The binder covers a mostly helical surface of the S23 ribosomal protein from Hyphomicrobiales, where the two ends of the target chain lie near a stretch from its middle. The sequence used here may be only one domain of the protein.

Target sequence: MRDYRDLIVWQEAMDIAEEIYVLTRAFPREELYGITSQMRRCAVSIPANIAEGFGRAQRRTFIQFLRIAQGSLKELETHTMLCIRIGLLSQEQAAKLEPNYTKLGKRLVSFVRSLDQDGARA

Starting design, a 69-residue minibinder: MKKLTLKDAEDFVEENKDSSPSEIRDNFEEFLKKFGLDIESDGAENFFALVAMKDFDKKDIKNFLKAVQ

The predicted pose of the binder on its target:
Amino acid sequence: MRDYRDLIVWQEAMDIAEEIYVLTRAFPREELYGITSQMRRCAVSIPANIAEGFGRAQRRTFIQFLRIAQGSLKELETHTMLCIRIGLLSQEQAAKLEPNYTKLGKRLVSFVRSLDQDGARA
Amino acid sequence: MKKLTLKDAEDFVEENKDSSPSEIRDNFEEFLKKFGLDIESDGAENFFALVAMKDFDKKDIKNFLKAVQ
């Protein structure tokens, strides 16, 4: 059964996580337990929570996990902005990431709104 | 291209009430194609997820129709 792997929102989150691993591989070794670790943790949390929430097969539970994924995306955005300010990521690298963050963010909001709309209260 | 109606969506749901999530995904992609839509269309994946989880009602069907228009 290919349940959560059929979700575009999960696939996009996995692509972002892969990109973060690739980009942070080039970070200075002194960041291994600093921003590298923080960014990777945030990045992997997003698809993991989408998968777990969907696998529970209950809309209210899925909402809870999607909101955790939203929080992790915001953390990742913040770390990315900091990395640009301190020179660990270039403006060119940021320009590649930002549209994907925006697209995933909009997809997560749309999911939460659709699931949260009242069908549970009828 | 045909315009997607409430009846079209309700028929899709009824036809798939006993389908597995994988079957629903394949059938839903074919269904969307009939109306010039795809899984990337606004609201489509959300509706697939609700149908696959079998946790939806008629309001969810109507919201899907609004989103893809």

All structures and outcomes were computed rather than measured, with each effect judged by comparing predicted interfaces. Each trial added mutations to the working design, the best binder up to that point, and was compared with it.

## Trial 1: binder positions 39, 46 and 48

The combination of p.Ile39Glu, p.Asn46Ser and p.Phe48Val ranked worse than the starting design and was dropped. It put a charge in a loop and shortened two side chains in helix 3. Neither binder could be placed reliably on the target, so contacts offered no explanation.

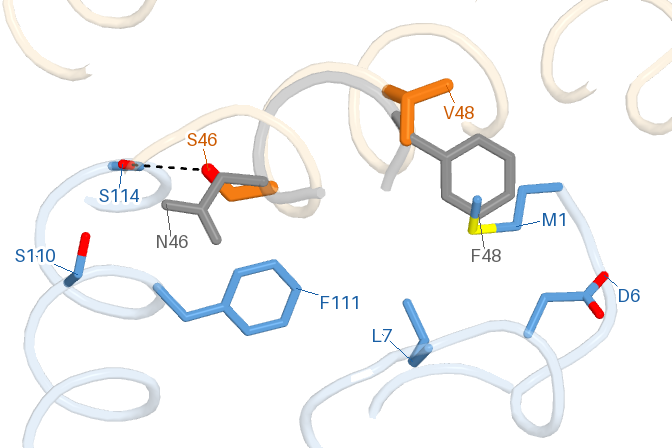
Mutations p.Asn46Ser and p.Phe48Val, with old side chains in gray, new ones in orange, and target residues including Leu7, Ser110 and Phe111 in blue. Here and below, any dashes link polar atoms that lie close in one sampled model; the text follows the consensus of the predictions, so the two can differ.

## Trial 2: binder positions 45 and 59

With p.Glu45Trp and p.Lys59Ala, the design came out behind in the prediction. Helix 3 exchanged an acid for a bulky ring, and helix 4 lost a positive charge. The binder's placement remained uncertain, leaving the cause unknown, and the starting design stayed.

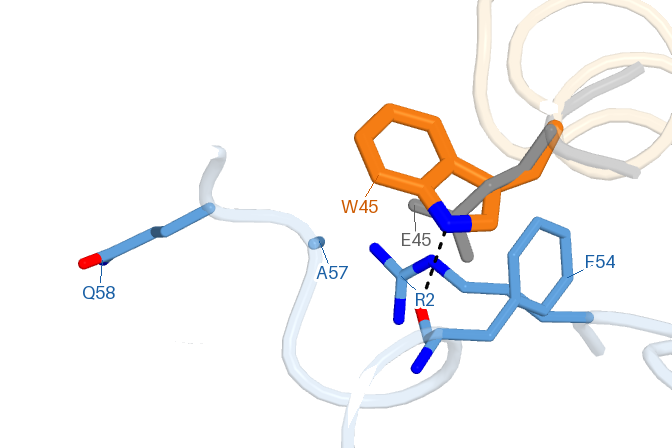
Mutation p.Glu45Trp near target Arg2, Phe54 and Gln58, with the old binder laid onto the new pose.

## Trial 3: binder positions 45, 48 and 55

Predicted affinity rose with p.Glu45Gln, p.Phe48Tyr and p.Asp55Glu, and all three entered the working design. The binder now adopted a well-defined pose. In helix 3, Gln45 lay against target Ile8 and hydrogen-bonded to its backbone, while Tyr48 rested on target Asp6 and Leu7. In the following loop, the Glu55 backbone bonded to target Arg59. These contacts may have anchored both ends of the site, but no mutation could be credited alone.

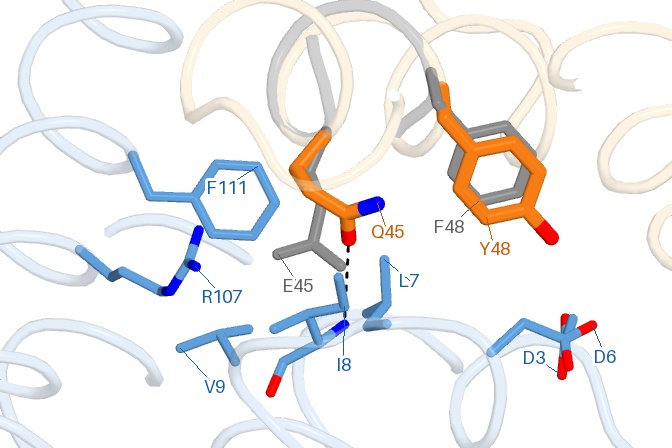
Mutations p.Glu45Gln and p.Phe48Tyr with target Asp6, Leu7 and Ile8.

## Trial 4: binder positions 21 and 53

Together, p.Pro21Arg and p.Met53Val were predicted to impair binding and were discarded. Pro21 in helix 2 had touched target Asp3, and Met53 in helix 3 had nestled against target Phe54 and Phe62. The variant had no dependable pose. Valine may have been too short to reach those rings, though losing the rigid proline could also have mattered.

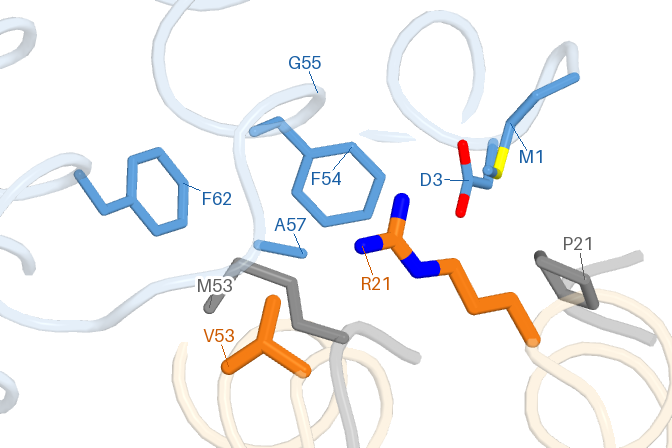
Mutations p.Pro21Arg and p.Met53Val with target Asp3, Phe54 and Phe62.

## Trial 5: binder positions 20, 25 and 46

The modelled interaction got stronger with p.Ser20Thr, p.Arg25Gly and p.Asn46Ala, which were kept. In helix 3, Ala46 gave up asparagine's hydrogen bonds to target Ser110, retained target Phe111 and Ser114, and added target Leu115. A methyl group plausibly suited this largely nonpolar spot, and binder Asp42 took over bonding to target Ser110. Gly25 in helix 2 only grazed target Asp6, where arginine had packed, and loop position 20 had no lasting contact either way. The separate contributions were unresolved.

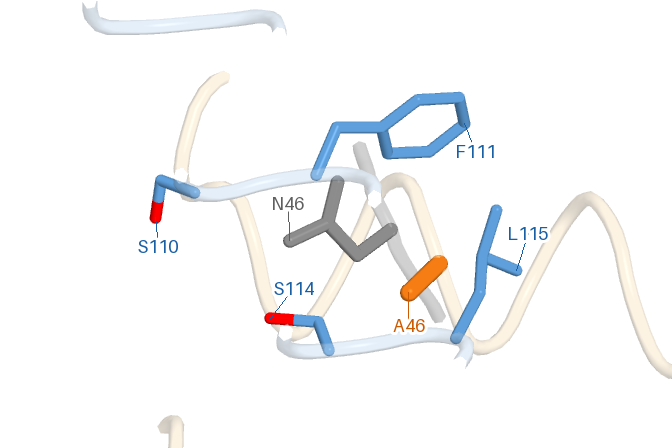
Mutation p.Asn46Ala with target Ser110, Phe111, Ser114 and Leu115.

## Trial 6: binder positions 45, 48 and 55

A variant carrying p.Gln45Glu, p.Tyr48Phe and p.Glu55Asn ranked worse and was set aside. Glu45 still bonded to the target backbone, at Ile8 and now Val9. Phe48 kept its packing but, lacking a hydroxyl, lost the hydrogen bonds to target Asp3 and Asp6. Asn55 bonded to the backbone of target Ala57 instead of engaging target Gln58 and Arg59. Either loss might have contributed.

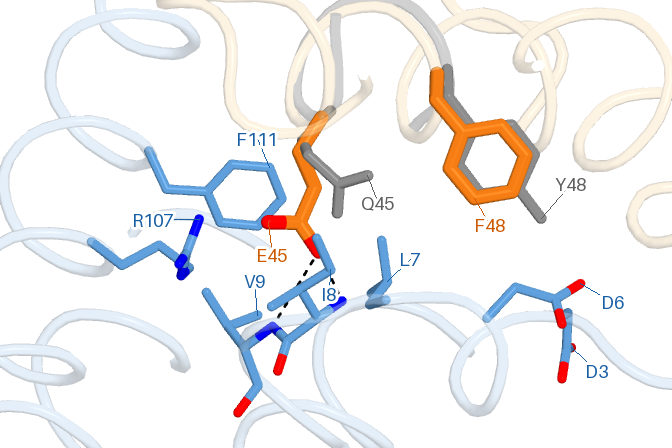
Mutations p.Gln45Glu and p.Tyr48Phe with target Asp3, Asp6, Ile8 and Val9.

## Trial 7: binder positions 46 and 48

Predicted affinity fell sharply with p.Ala46Asp and p.Tyr48Phe, so neither was kept. The binder no longer settled into a reliable pose. A carboxylate facing target Phe111 and Leu115 would be costly to bury, making Asp46 a likely cause, although binder position 48 lost its hydrogen-bonding hydroxyl at the same time.

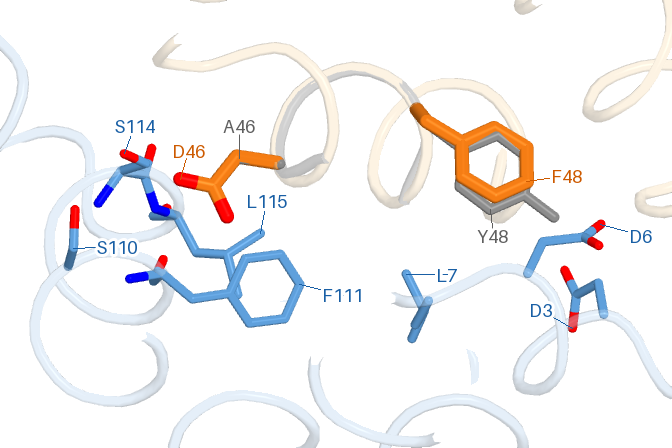
Mutations p.Ala46Asp and p.Tyr48Phe near target Asp6, Phe111 and Leu115, with the variant laid onto the earlier design's pose.

## Trial 8: binder positions 45, 55 and 59

The mutations p.Gln45Met, p.Glu55Lys and p.Lys59Ala came out far behind in the prediction and were rejected. The pose again became uncertain. Methionine could not reproduce the Gln45 side-chain bond to target Ile8, and Lys55 brought a positive charge to a loop that had faced target Arg59. Both were plausible causes, whereas binder Lys59 had held no consistent contact.

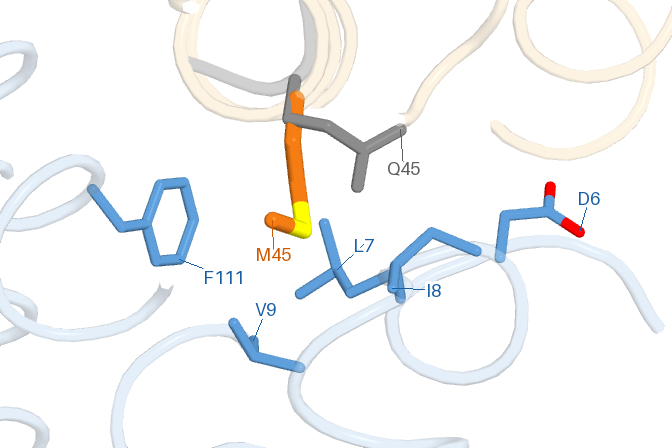
Mutation p.Gln45Met with target Leu7, Ile8 and Phe111.

## Trial 9: binder positions 43 and 50

With p.Gly43Thr and p.Leu50Gln, both in helix 3, the modelled interaction got weaker, and the working design stood. Leu50 had leaned on target Arg59 and Leu115, which the polar glutamine merely brushed. Binder position 43 skimmed target Ser114 before and after, so lost hydrophobic packing seemed the likelier explanation.

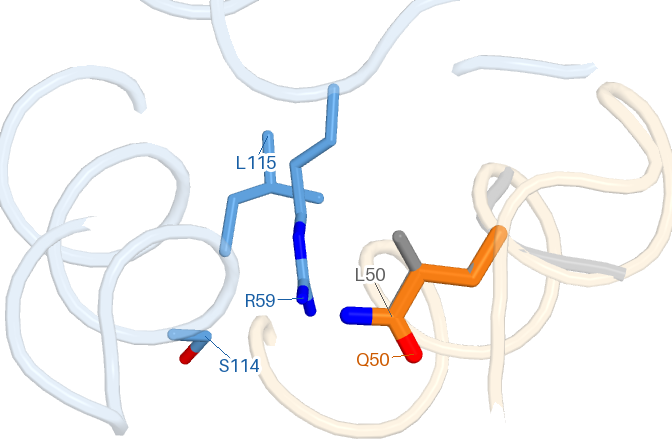
Mutation p.Leu50Gln with target Arg59, Ser114 and Leu115.

## Trial 10: binder positions 42 and 49

The helix 3 pair p.Asp42Pro and p.Ala49Val was predicted to improve binding and was carried forward. Ala49 had reached only target Phe54, while valine also met target Phe62 and Leu115. Pro42 stayed against target Ser110 but gave up aspartate's hydrogen bond to it and the salt bridge to target Arg107. Fuller hydrophobic packing, perhaps helped by proline stiffening the start of the helix, may have outweighed those losses.

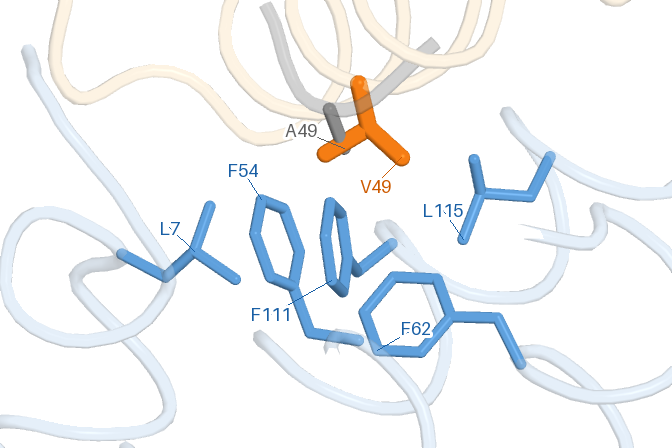
Mutation p.Ala49Val with target Phe54, Phe62 and Leu115.

## Trial 11: binder positions 45 and 55

The design with p.Gln45Glu and p.Glu55Ile ranked far worse and was dropped. Gln45 and Glu55 had hydrogen-bonded to the target backbone at Ile8 and Arg59, respectively, and the variant could not be placed with confidence. Isoleucine's inability to form side-chain hydrogen bonds may have contributed, but its effect was not isolated.

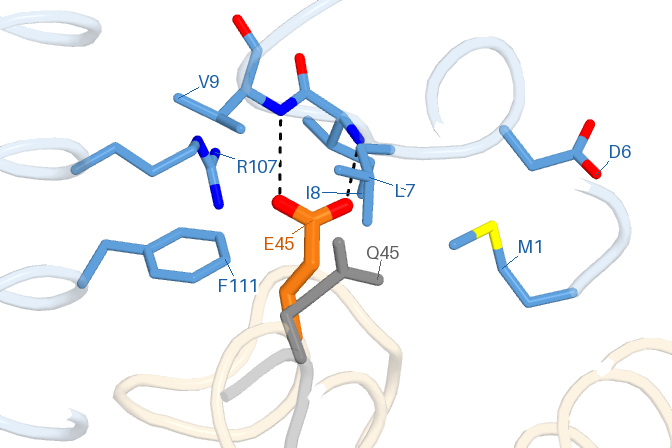
Mutation p.Gln45Glu with target Leu7, Ile8 and Phe111.

## Trial 12: binder positions 45 and 55

Pairing p.Gln45Glu with p.Glu55Ser made the modelled interaction much weaker, and neither was retained. Glu45 kept its packing and bonded to the backbone of target Ile8 and Val9. The short Ser55 lost contact with target Gln58 and the side-chain bond to the backbone of target Arg59. Binder contacts with target Arg2, Arg107 and Ser110 also lapsed, though these changes did not clearly explain so large a drop.

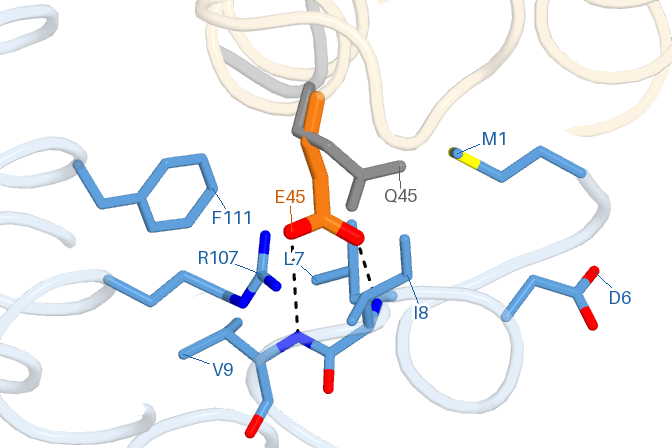
Mutation p.Gln45Glu with target Ile8, Val9 and Arg107.

## Trial 13: binder positions 32 and 43

With p.Leu32Ala and p.Gly43Ala, the variant came out ahead in the prediction and became the working design. Contacts did not explain why: position 32 in helix 2 had no regular partner, and Ala43, like glycine, scarcely met target Ser114. Alanine favors helices more than glycine does, so it may have steadied helix 3.

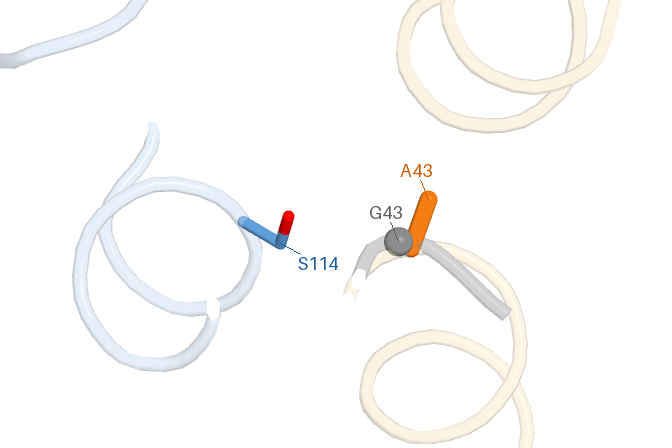
Mutation p.Gly43Ala with target Ser114.

## Trial 14: binder positions 29 and 55

Predicted affinity fell with p.Glu29Leu and p.Glu55His, and both were discarded. In helix 2, Leu29 lost glutamate's hydrogen bond to the backbone of target Met1. His55 stayed against target Arg59 but no longer bonded to its backbone or touched target Gln58. Either missing backbone bond could have mattered.

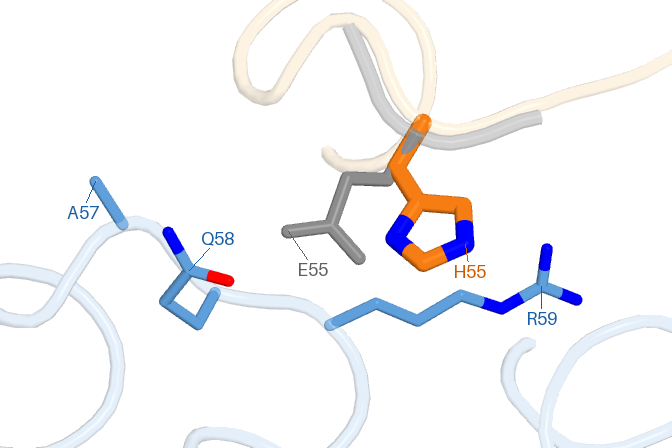
Mutation p.Glu55His with target Ala57, Gln58 and Arg59.

## Trial 15: binder positions 26 and 65

The mutations p.Asp26Lys and p.Leu65Val ranked better and joined the working design. Asp26 in helix 2 had formed a salt bridge with target Arg2, whereas lysine only brushed target Met1. Position 65 in helix 4 had no stable target contact with either side chain. The contacts left the gain unexplained, but suggested that this salt bridge was dispensable.

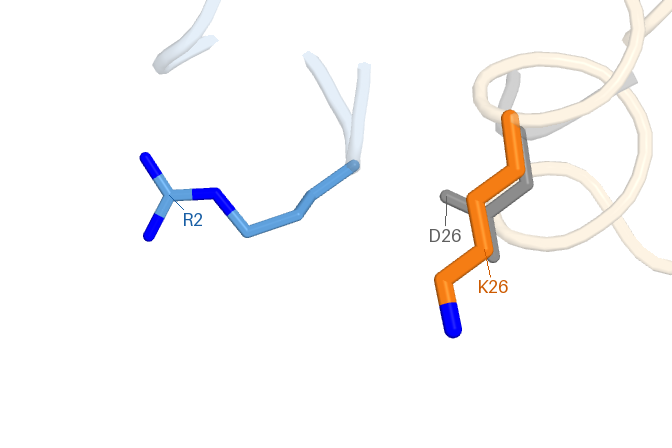
Mutation p.Asp26Lys with target Arg2.

## Trial 16: binder positions 42 and 55

Introducing p.Pro42Asp and p.Glu55Gln was predicted to impair binding, so the working design was unchanged. Asp42 regained its bonds to target Arg107 and Ser110, and Gln55 added a hydrogen bond to target Gln58 while holding target Arg59. Elsewhere, binder Gln45 lost a bond to the backbone of target Asp6. That loss, proline's rigidity or glutamate's charge may have counted for more than the added polar contacts.

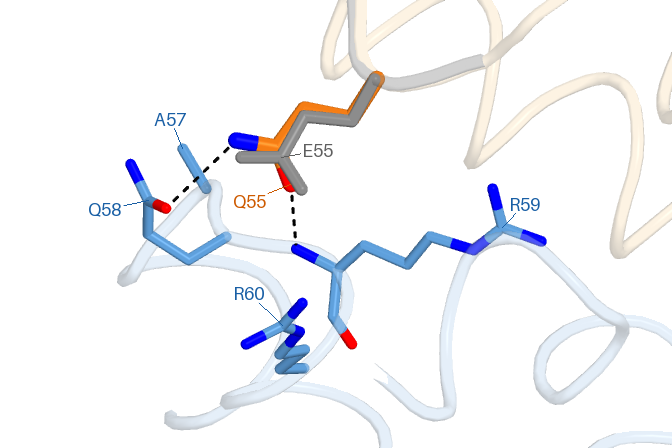
Mutation p.Glu55Gln with target Gln58, Arg59 and Arg60.

## Trial 17: binder positions 25, 48 and 57

The set p.Gly25Tyr, p.Tyr48Trp and p.Asp57Val came out behind in the prediction and was not kept. Tyr25 reached target Asp6, and loop residue Val57 grazed target Arg121. Trp48 retained target Phe54 but exchanged target Met1 for Asp6 and Leu7. Binder Glu29 and Ile39 also lost target Met1, suggesting that the larger rings displaced the target's N-terminus.

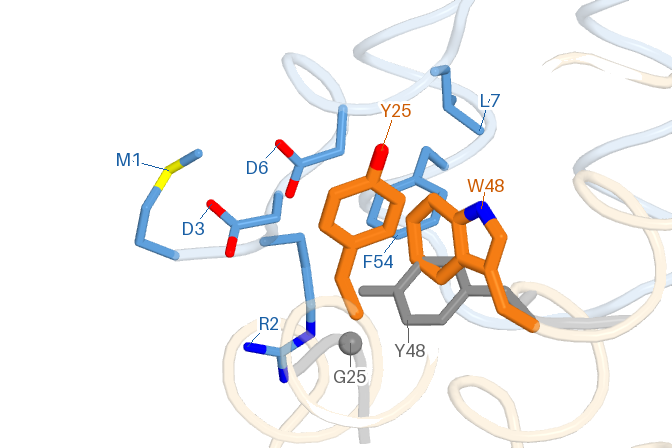
Mutations p.Gly25Tyr and p.Tyr48Trp with target Met1, Asp6, Leu7 and Phe54.

## Trial 18: binder positions 43 and 60

After p.Ala43Gly and p.Asp60Asn, the modelled interaction got weaker, and both were rejected. Asp60 in helix 4 had formed a salt bridge with target Arg59, which neutral asparagine hardly touched, and the bridge from binder Lys59 to target Asp118 also disappeared. Position 43 stayed at the fringe of target Ser114. Lost charge pairing, a more flexible helix 3, or both could have been responsible.

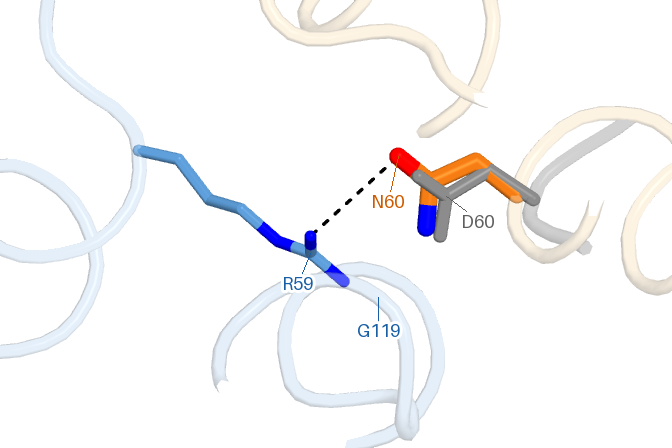
Mutation p.Asp60Asn with target Arg59 and Gly119.

## The final design and the target's preferences

The best design came from trial 15 and accumulated the mutations of trials 3, 5, 10, 13 and 15. It ranked far better than the start and had a confidently predicted interface.

Final sequence: MKKLTLKDAEDFVEENKDSTPSEIGKNFEEFAKKFGLDIESPAAQAFYVLVAMKEFDKKDIKNFVKAVQ

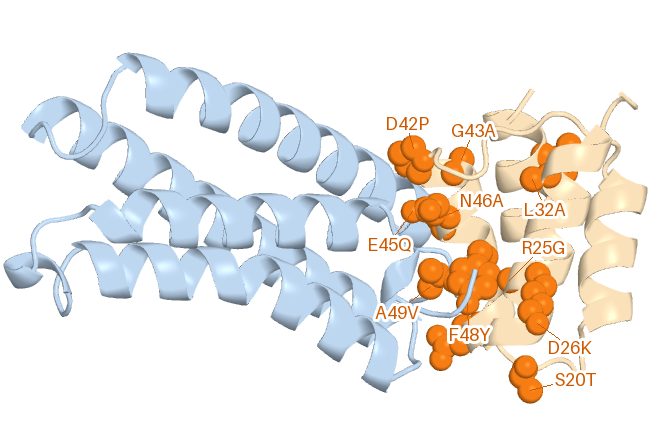
The final complex, with the target in pale blue, the binder in pale orange and side chains that differ from the start as orange spheres.

Because mutations always came in groups, preferences at single positions remained inferences. The predictions favored a nonpolar face on binder helix 3 against target Phe54, Phe62, Phe111 and Leu115: small Ala46, branched Val49, and longer Leu50 and Met53, preceded by rigid Pro42 and helix-forming Ala43. Alongside, the neutral amide of binder Gln45 bonded to the target backbone at Asp6 and Ile8, while binder Glu29, Ile39 and Tyr48 gathered around target Met1. At the other end, the predictions favored acidic binder residues, Glu55 and Asp60, beside target Arg59, with binder Lys59 and Asn63 meeting target Asp118 and Gln117.

Variants ranked worse when they included a charge at binder position 46, a polar residue at 50, a shorter side chain at 53, bulkier rings at 25 and 48, a neutral residue at 60, or any tested replacement of Gln45 or Glu55. Overall, the predictions favored close hydrophobic packing flanked by bonds to the target backbone, and extra polar contacts did not reliably improve the ranking.